# A minibinder on the strands of a chagasin-domain protein

The surface this binder covered was mostly beta strand, edged by loops, with small alanine and threonine side chains lying among longer polar ones. It belonged to a proteinase inhibitor I42 chagasin domain-containing protein from a Gemmatimonadota bacterium.

The target sequence: MTTRSLLILAAGLGLNVACGDSANTIGPGNQLQVTNAADDFQWQVSNLDGVDQTLRYTWSNTGDSASVNQATALSGGTATITIRDASGAQVYTRSLTDNGTYASATGTTGAWQITVRLSNAKGTINFRVQKAP

The starting binder, 91 residues long: SEEAKKKIIKELKKFYIKKFDELEKQFKKKGADKEMLKKVRDQKDQFLDFLEKVMRKVDDPKQMADQVEMLEYVFDMKKQRLQQELREALQ

Predicted structure:
Amino acid sequence: MTTRSLLILAAGLGLNVACGDSANTIGPGNQLQVTNAADDFQWQVSNLDGVDQTLRYTWSNTGDSASVNQATALSGGTATITIRDASGAQVYTRSLTDNGTYASATGTTGAWQITVRLSNAKGTINFRVQKAP
Amino acid sequence: SEEAKKKIIKELKKFYIKKFDELEKQFKKKGADKEMLKKVRDQKDQFLDFLEKVMRKVDDPKQMADQVEMLEYVFDMKKQRLQQELREALQ
């Protein structure tokens, strides 16, 4: 019981921590690439193999809505994106496997929050969030 | 139609094979070693596989246009990553 907690905290010799945590989260082999610029957020991963992880980003949007482009090839699991505006209101949510270009609802300009939720995800995910034209 | 889609996929693959081959030539010219050149070729193979998987699921012309546009963004990100890795390797 306490051994599991100690192994996580120790992060020590790599065997225990690397095996458990590496198997469930994005690592170097997944080539995570994030470009977080005002009005243009790009996100890409490859070779996911059963990843369970939630990732959160703050993204500056000078407009009141966004265009979301999605191109994903999963062989297993799920991947969901949720976007909240500067007031915390949800303006977009979708399975990342719904490939295409979509518009968010109108929201409050400023610091938006992008959340990516991966559950047992296997495959390749790409999305881009841009200030709407 | 499925025939038009197969033709589009074939032309897209031809286009991106050329793009990756040009990138590999640029890397050779800048002094990339054998391991770095293999990374470029591996990324080409991975991208072409991804392209086929995504484009086979396309249902209509609007989605076709969206996905073609997104492939360009995906390629640009891979290119930027490879170029950064080359810069770091040549330091």
């Amino acid at each position: 019981m306490t051994t599991r907690s100690l192994l996580i905290l120790a992060a020590g010799l790599g065997l225990n921590v690397a095996c458990g945590d590496s198997a469930n989260t994005i690592g170097p082999g997944n080539q995570l690439q994030v470009t977080n610029a005002a009005d243009d957020f790009q996100w890409q991963v490859s070779n996911l193999d059963g990843v369970d992880q939630t990732l959160r980003y703050t993204w500056s949007n000078t407009g009141d809505s966004a265009s979301v482009n999605q191109a994903t090839a999963l062989s297993g699991g799920t991947a969901t994106i949720t976007i909240r505006d500067a007031s915390g209101a949800q303006v977009y949510t979708r399975s990342l496997t719904d490939n295409g270009t979509y518009a968010s609802a109108t929201g409050t300009t400023g610091a938006w929050q992008i959340t990516v939720r991966l559950s047992n995800a296997k495959g390749t995910i790409n999305f881009r969030v841009q200030k709407a034209p | 139609s499925e025939e038009a889609k197969k033709k589009i996929i074939k032309e897209l693959k031809k286009f991106y094979i050329k793009k990756f081959d040009e990138l590999e030539k640029q890397f050779k010219k800048k002094g990339a070693d054998k391991e770095m050149l293999k990374k470029v070729r591996d990324q080409k193979d991975q991208f072409l596989d991804f392209l086929e998987k995504v484009m086979r699921k396309v249902d209509d012309p609007k989605q076709m246009a969206d996905q073609v546009e997104m492939l360009e963004y995906v390629f640009d990100m891979k290119k930027q990553r490879l170029q950064q890795e080359l810069r770091e390797a040549l330091q």

Every structure and binding outcome here was predicted by computer, and none was measured experimentally. The binder met the target with its second and third helices. Each step made one or two swaps in the best binder so far, the template, and was compared with it.

## Gln67 to Met

We began on the third helix, where Gln67 hydrogen-bonded to the backbone of target Gln70 and rested against Asn99. Methionine was superior by the score and entered the template. It lay against target Ala71, Asn99 and Gly100, while binder Lys62 gained a bond to the Thr101 backbone. A flexible, nonpolar chain probably suited this shallow patch better than an amide.

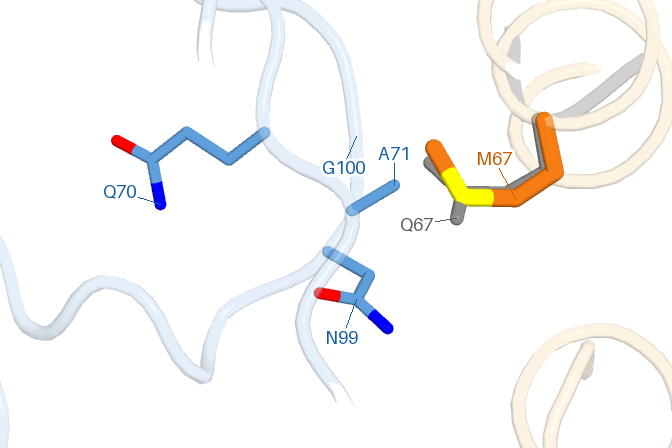
Gln67 to Met, with the old side chain gray, the new one orange, and target Gln70, Ala71, Asn99 and Gly100 blue. These views use one predicted model apiece and draw its polar contacts as dashes; the text goes by what most predictions agree on, which may be fewer bonds.

## Gln46 to Glu and Val74 to Ile

Gln46, on the second helix, only grazed target Gln31, Ser46 and Asn47; Val74, on the third, leaned on Asn126. The pair scored about level with the template, which stayed. Glutamate bonded to target Asn47 and isoleucine kept valine's contact, but binder Asp66 lost a hydrogen bond to Thr101.

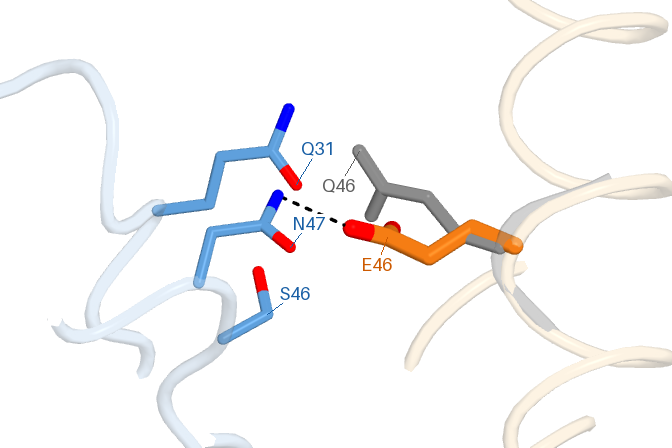
Gln46 to Glu beside target Gln31, Ser46 and Asn47.

## Tyr73 to Trp

Tyr73, on the third helix, lay against target Arg128 and hydrogen-bonded to it. Tryptophan made no real difference. It bonded to target Gln42 and spread over Asn126, Phe127 and Arg128, but binder Met70 lost Asn126 and Phe127, so the neighbors may simply have traded surface.

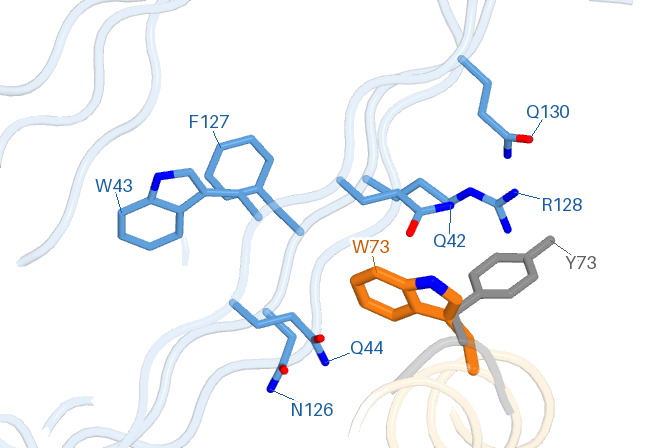
Tyr73 to Trp among target Gln42, Asn126, Phe127 and Arg128.

## Asp66 to Glu and Glu85 to Lys

Asp66 sat on target Gly100 and Thr101, bonding to the threonine's side chain and backbone; Glu85 had no lasting contact. By the score, this pair was inferior. Glu66 kept only the backbone bond, binder Lys62 lost its own, and Lys85 stayed clear of the target. The longer acid perhaps fitted poorly, though the distant charge reversal could have contributed.

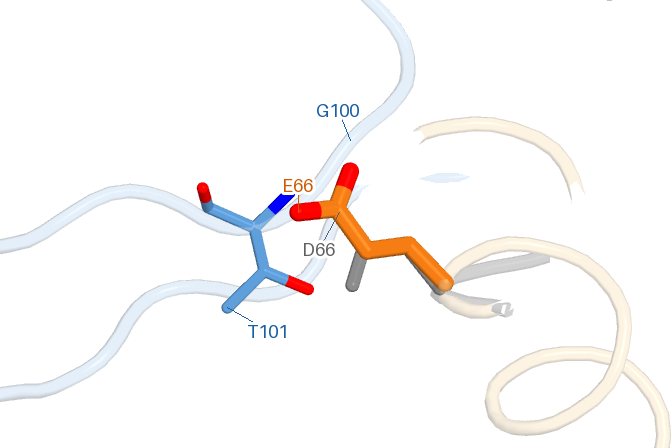
Asp66 to Glu at target Gly100 and Thr101.

## Phe50 to Trp and Gln63 to Glu

Phe50, on the second helix, covered target Ala71, Thr72, Ala73 and Thr124, and Gln63 bonded to the Asn99 backbone. The result was far inferior by the score. Trp50 bonded to the target's Ala71 backbone but left Thr72 and Ala73, and Glu63 hardly reached Asn99. Either the bulkier ring or the loss of a hydrogen-bond donor could have been responsible.

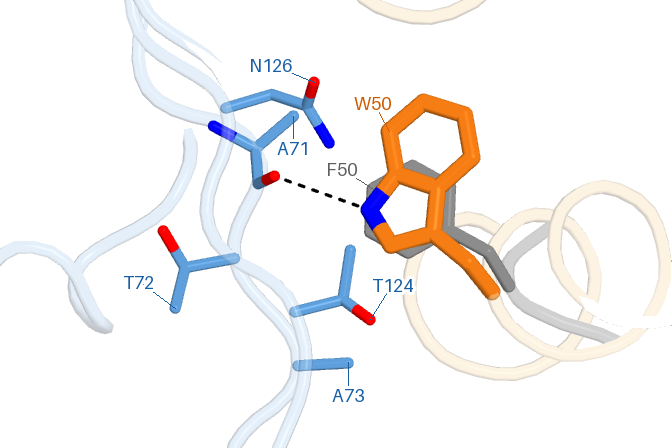
Phe50 to Trp over target Ala71, Thr72, Ala73, Thr124 and Asn126.

## Gln46 to Glu

This step changed only Gln46, with its faint contacts at the target's loops. The score held about steady, and the template was unchanged. Glutamate bonded to target Ser46 and Asn47, but such exposed bonds may only replace bonds to water.

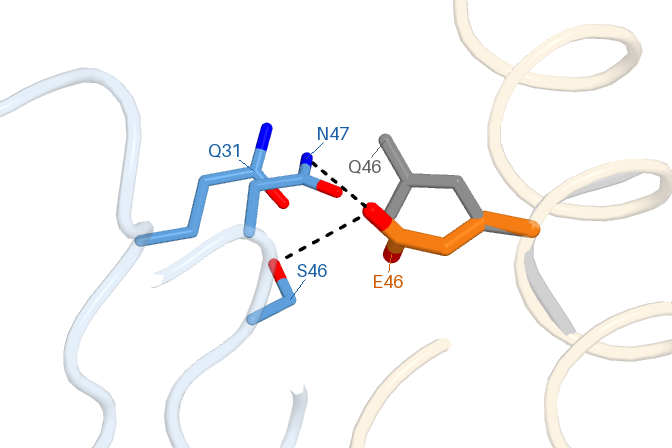
Gln46 to Glu near target Gln31, Ser46 and Asn47.

## Gln43 to Tyr and Tyr73 to Glu

Gln43, on the second helix, bonded to target Gln31, while Tyr73 held Arg128. Swapping both proved far inferior by the score. The model could not place the binder reliably, leaving no contacts to interpret. An acid near arginine sounds attractive, but losing the ring may have cost more, or Tyr43 may not have fitted.

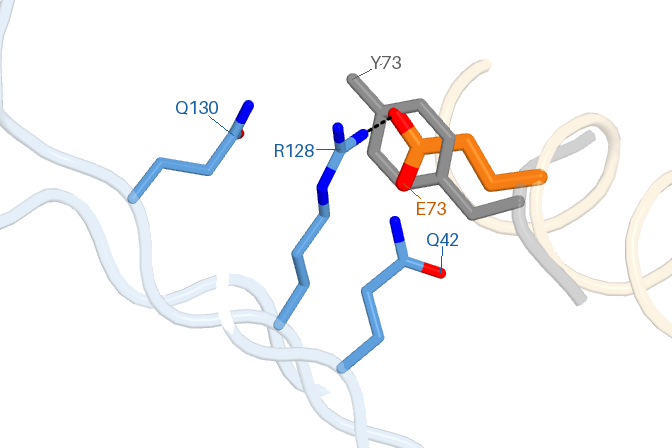
Tyr73 to Glu, shown with target Gln42, Arg128 and Gln130.

## Gln46 to Glu and Met70 to Ala

Gln46 still skimmed the loops, and Met70, on the third helix, pressed on target Asn69, Ala71, Asn126 and Phe127. This design was superior by the score and became the template, carrying both swaps forward.

Glu46 bonded to target Asn47, and Ala70 made little contact. However, binder Tyr73 exchanged its Arg128 bond for bonds to target Asn69, which the backbone of binder Asp66 also engaged. Since Glu46 alone had been neutral, alanine was the likelier cause, apparently by making room for its neighbors.

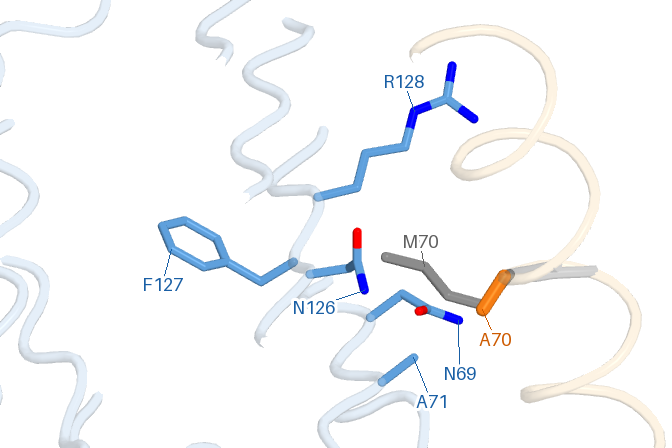
Met70 to Ala facing target Asn69, Ala71, Asn126, Phe127 and Arg128.

## Tyr73 to Trp beside Ala70

Tyr73 now bonded to the side chain and backbone of target Asn69 and lay along Asn126, Phe127 and Arg128. With tryptophan, the design scored much the same. The ring kept that packing and the side-chain bond and reached target Gln42, suggesting that either aromatic could serve.

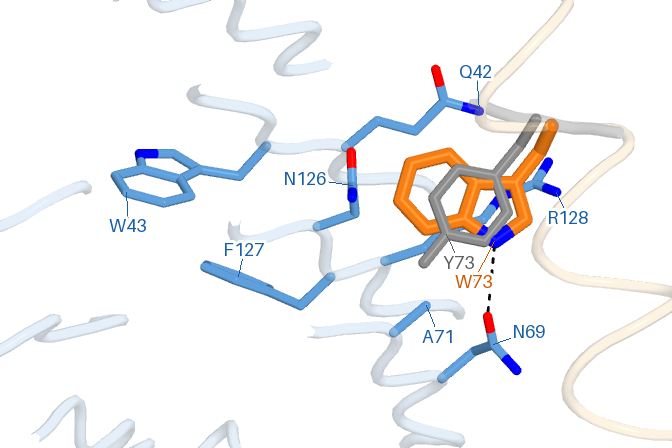
Tyr73 to Trp with target Gln42, Asn69, Asn126, Phe127 and Arg128.

## Gln43 to Asn and Tyr73 to Trp

Here Gln43, the partner of target Gln31, changed along with Tyr73, the partner of Asn69. The score hardly moved. Tryptophan sat as before, while the shorter Asn43 only brushed Gln31, so that bond seemed dispensable.

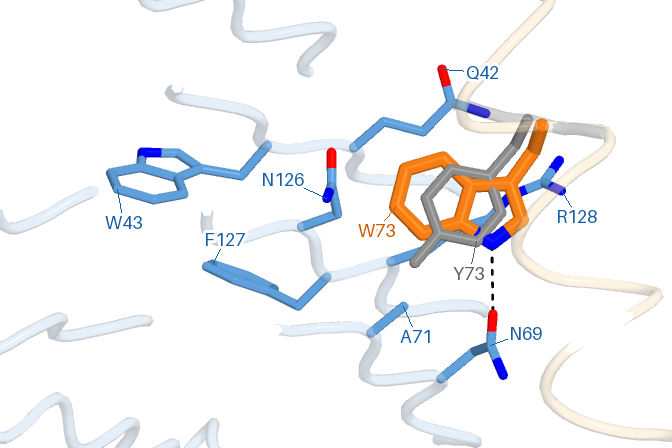
Tyr73 to Trp against target Asn69, Asn126, Phe127 and Arg128.

## Gln63 to Leu and Ala70 to Met

Gln63 bonded to the target's Asn99 backbone, and Ala70 lightly met Asn69 and Ala71. The score rated the swapped design inferior. Leucine touched Asn99 without bonding. Methionine regained its old contacts, binder Tyr73 returned to bonding Arg128, and the bonds to target Asn69 vanished. That supported the crowding explanation, although leucine may have shared the blame.

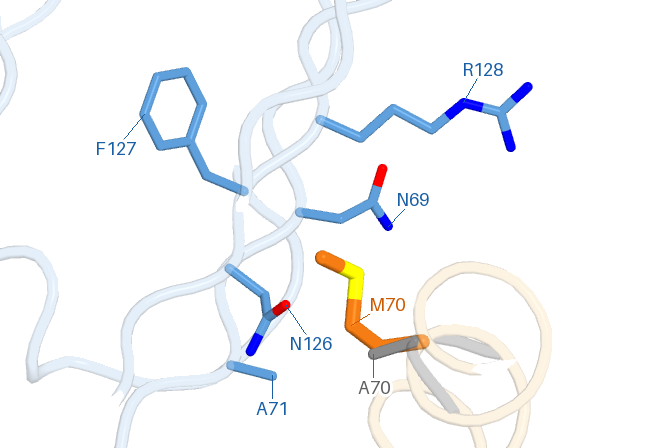
Ala70 to Met among target Asn69, Ala71, Asn126, Phe127 and Arg128.

## Val54 to Trp and Lys78 to Val

Val54 lay just at the edge of target Thr72, Ala73 and Asn99, and Lys78 grazed Gln44. Together the swaps were far inferior by the score. No trustworthy arrangement emerged. Tryptophan may have been too large, or valine, a poor helix former, may have unsettled the third helix.

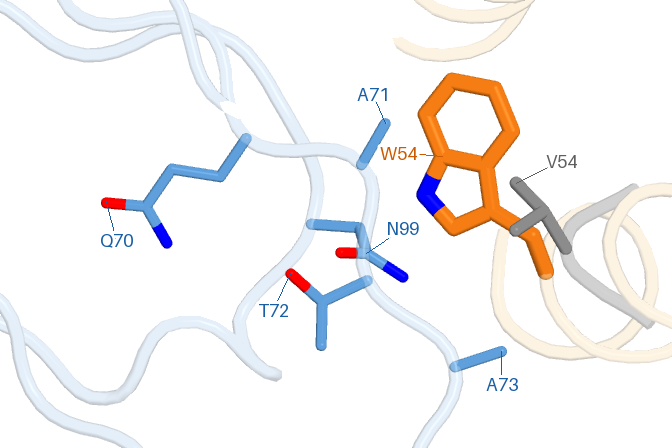
Val54 to Trp, shown with target Thr72, Ala73 and Asn99.

## Gln43 to Asn

Gln43, bonded to target Gln31, was next shortened on its own. The outcome was essentially a tie. This time asparagine kept the bond and binder Glu46 also reached Gln31; either amide appeared adequate.

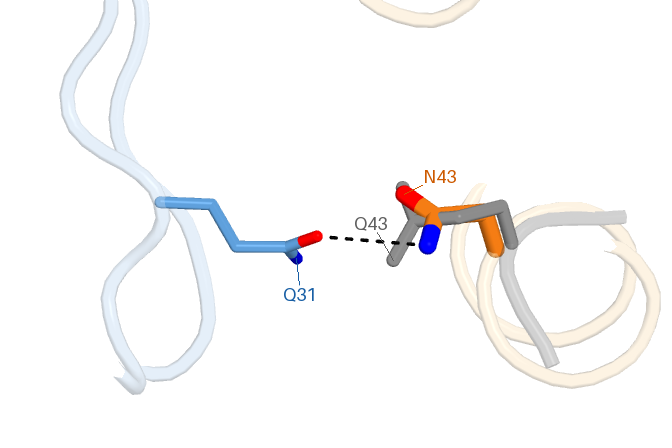
Gln43 to Asn beside target Gln31.

## Val74 to Ile

Val74 rested on target Asn126 and bonded through its backbone to Gln44. Isoleucine left the score about where it was. Both contacts survived, though binder Tyr73 slipped off Asn126, so the extra carbon seemed merely tolerated.

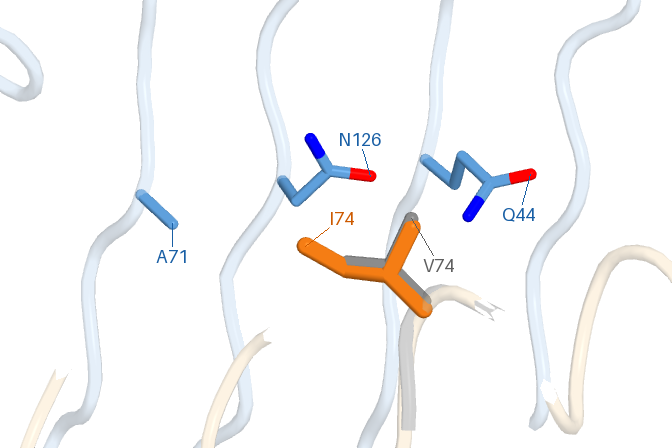
Val74 to Ile near target Gln44, Ala71 and Asn126.

## Glu46 to Asn and Tyr73 to Phe

Glu46 bonded to target Asn47, and Tyr73 to Asn69. Replacing both brought no clear change in score. Asn46 made no stable contact, and phenylalanine kept the packing without the bonds. The ring's placement therefore probably mattered more than its hydroxyl, tempering the case for the Asn69 bonds.

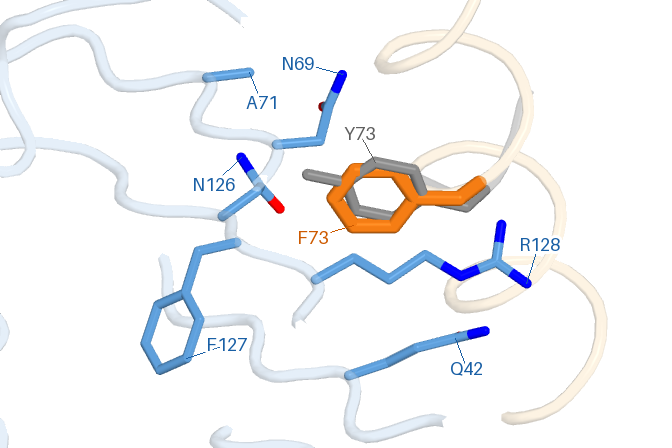
Tyr73 to Phe against target Asn69, Asn126, Phe127 and Arg128.

## Met67 to Trp and Gln80 to Phe

Met67 covered target Ala71, Asn99 and Gly100, while Gln80 scarcely met Gln33. This combination came out far inferior by the score. Trp67 lost Gly100, and Phe80 only skimmed the target. Binder Phe50 lost target Ala71 and Thr72, and binder Lys53 lost Ala73. Tryptophan plausibly wedged the second helix away, though it was never tested alone.

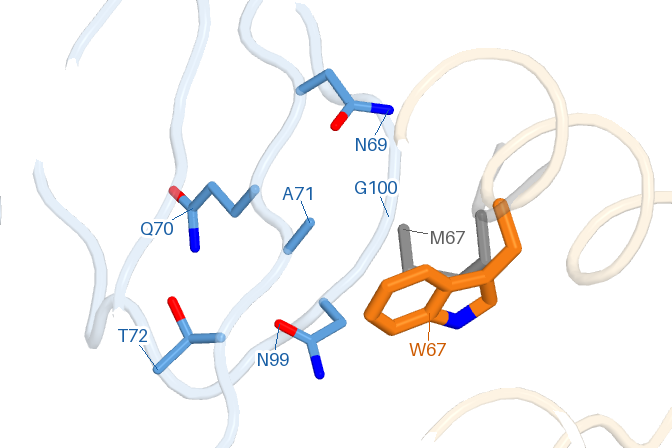
Met67 to Trp at target Ala71, Thr72, Asn99 and Gly100.

## Gln43 to Asn and Glu69 to Asp

Gln43 held target Gln31, and binder Glu69 was in faint contact with target Asn69 and Gln130. The score was comparable to the template's. Asn43 kept its bond, Asp69 fell out of reach, and binder Met77 lost its backbone bond to Gln33, all at little apparent cost.

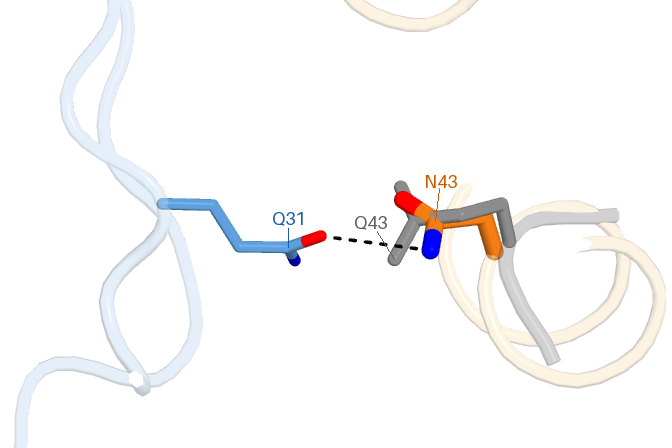
Gln43 to Asn next to target Gln31.

## The resulting design

The best design carried Gln46 to Glu, Gln67 to Met and Met70 to Ala. It was far superior to the start by the score, with a confidently predicted interface.

Its sequence: SEEAKKKIIKELKKFYIKKFDELEKQFKKKGADKEMLKKVRDQKDEFLDFLEKVMRKVDDPKQMADMVEALEYVFDMKKQRLQQELREALQ

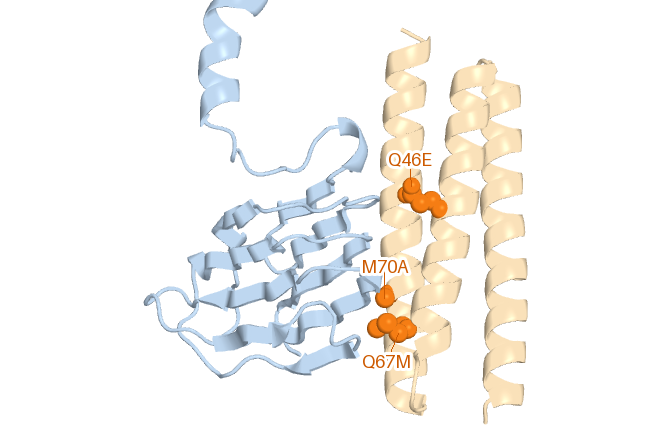
The whole complex, with the target pale blue, the binder pale orange and the side chains changed from the start as orange spheres.

## What this target wanted

The predictions favored moderately sized nonpolar groups over the target's small residues: binder Phe50 across Ala71 to Ala73, and Met67 on Ala71, Asn99 and Gly100. They favored a small side chain at binder position 70, leaving room for an aromatic at 73, whether Tyr, Trp or Phe, along target Asn126 to Arg128. Valine or isoleucine at binder position 74 covered Asn126, and binder Met77 lay on Gln33 and Gln42 to Gln44.

Around that center, the favored design kept binder Lys62, Gln63 and Asp66 bonded to target Asn99 and Thr101, and binder Arg81 beside Gln31 and Leu32. Binder positions 43 and 46 tolerated alternative polar residues.

The predictions argued against tryptophan at binder positions 50, 54 or 67, an acid at 73, a longer acid at 66, and replacing Gln63. Each warning came from paired swaps, so each remained tentative.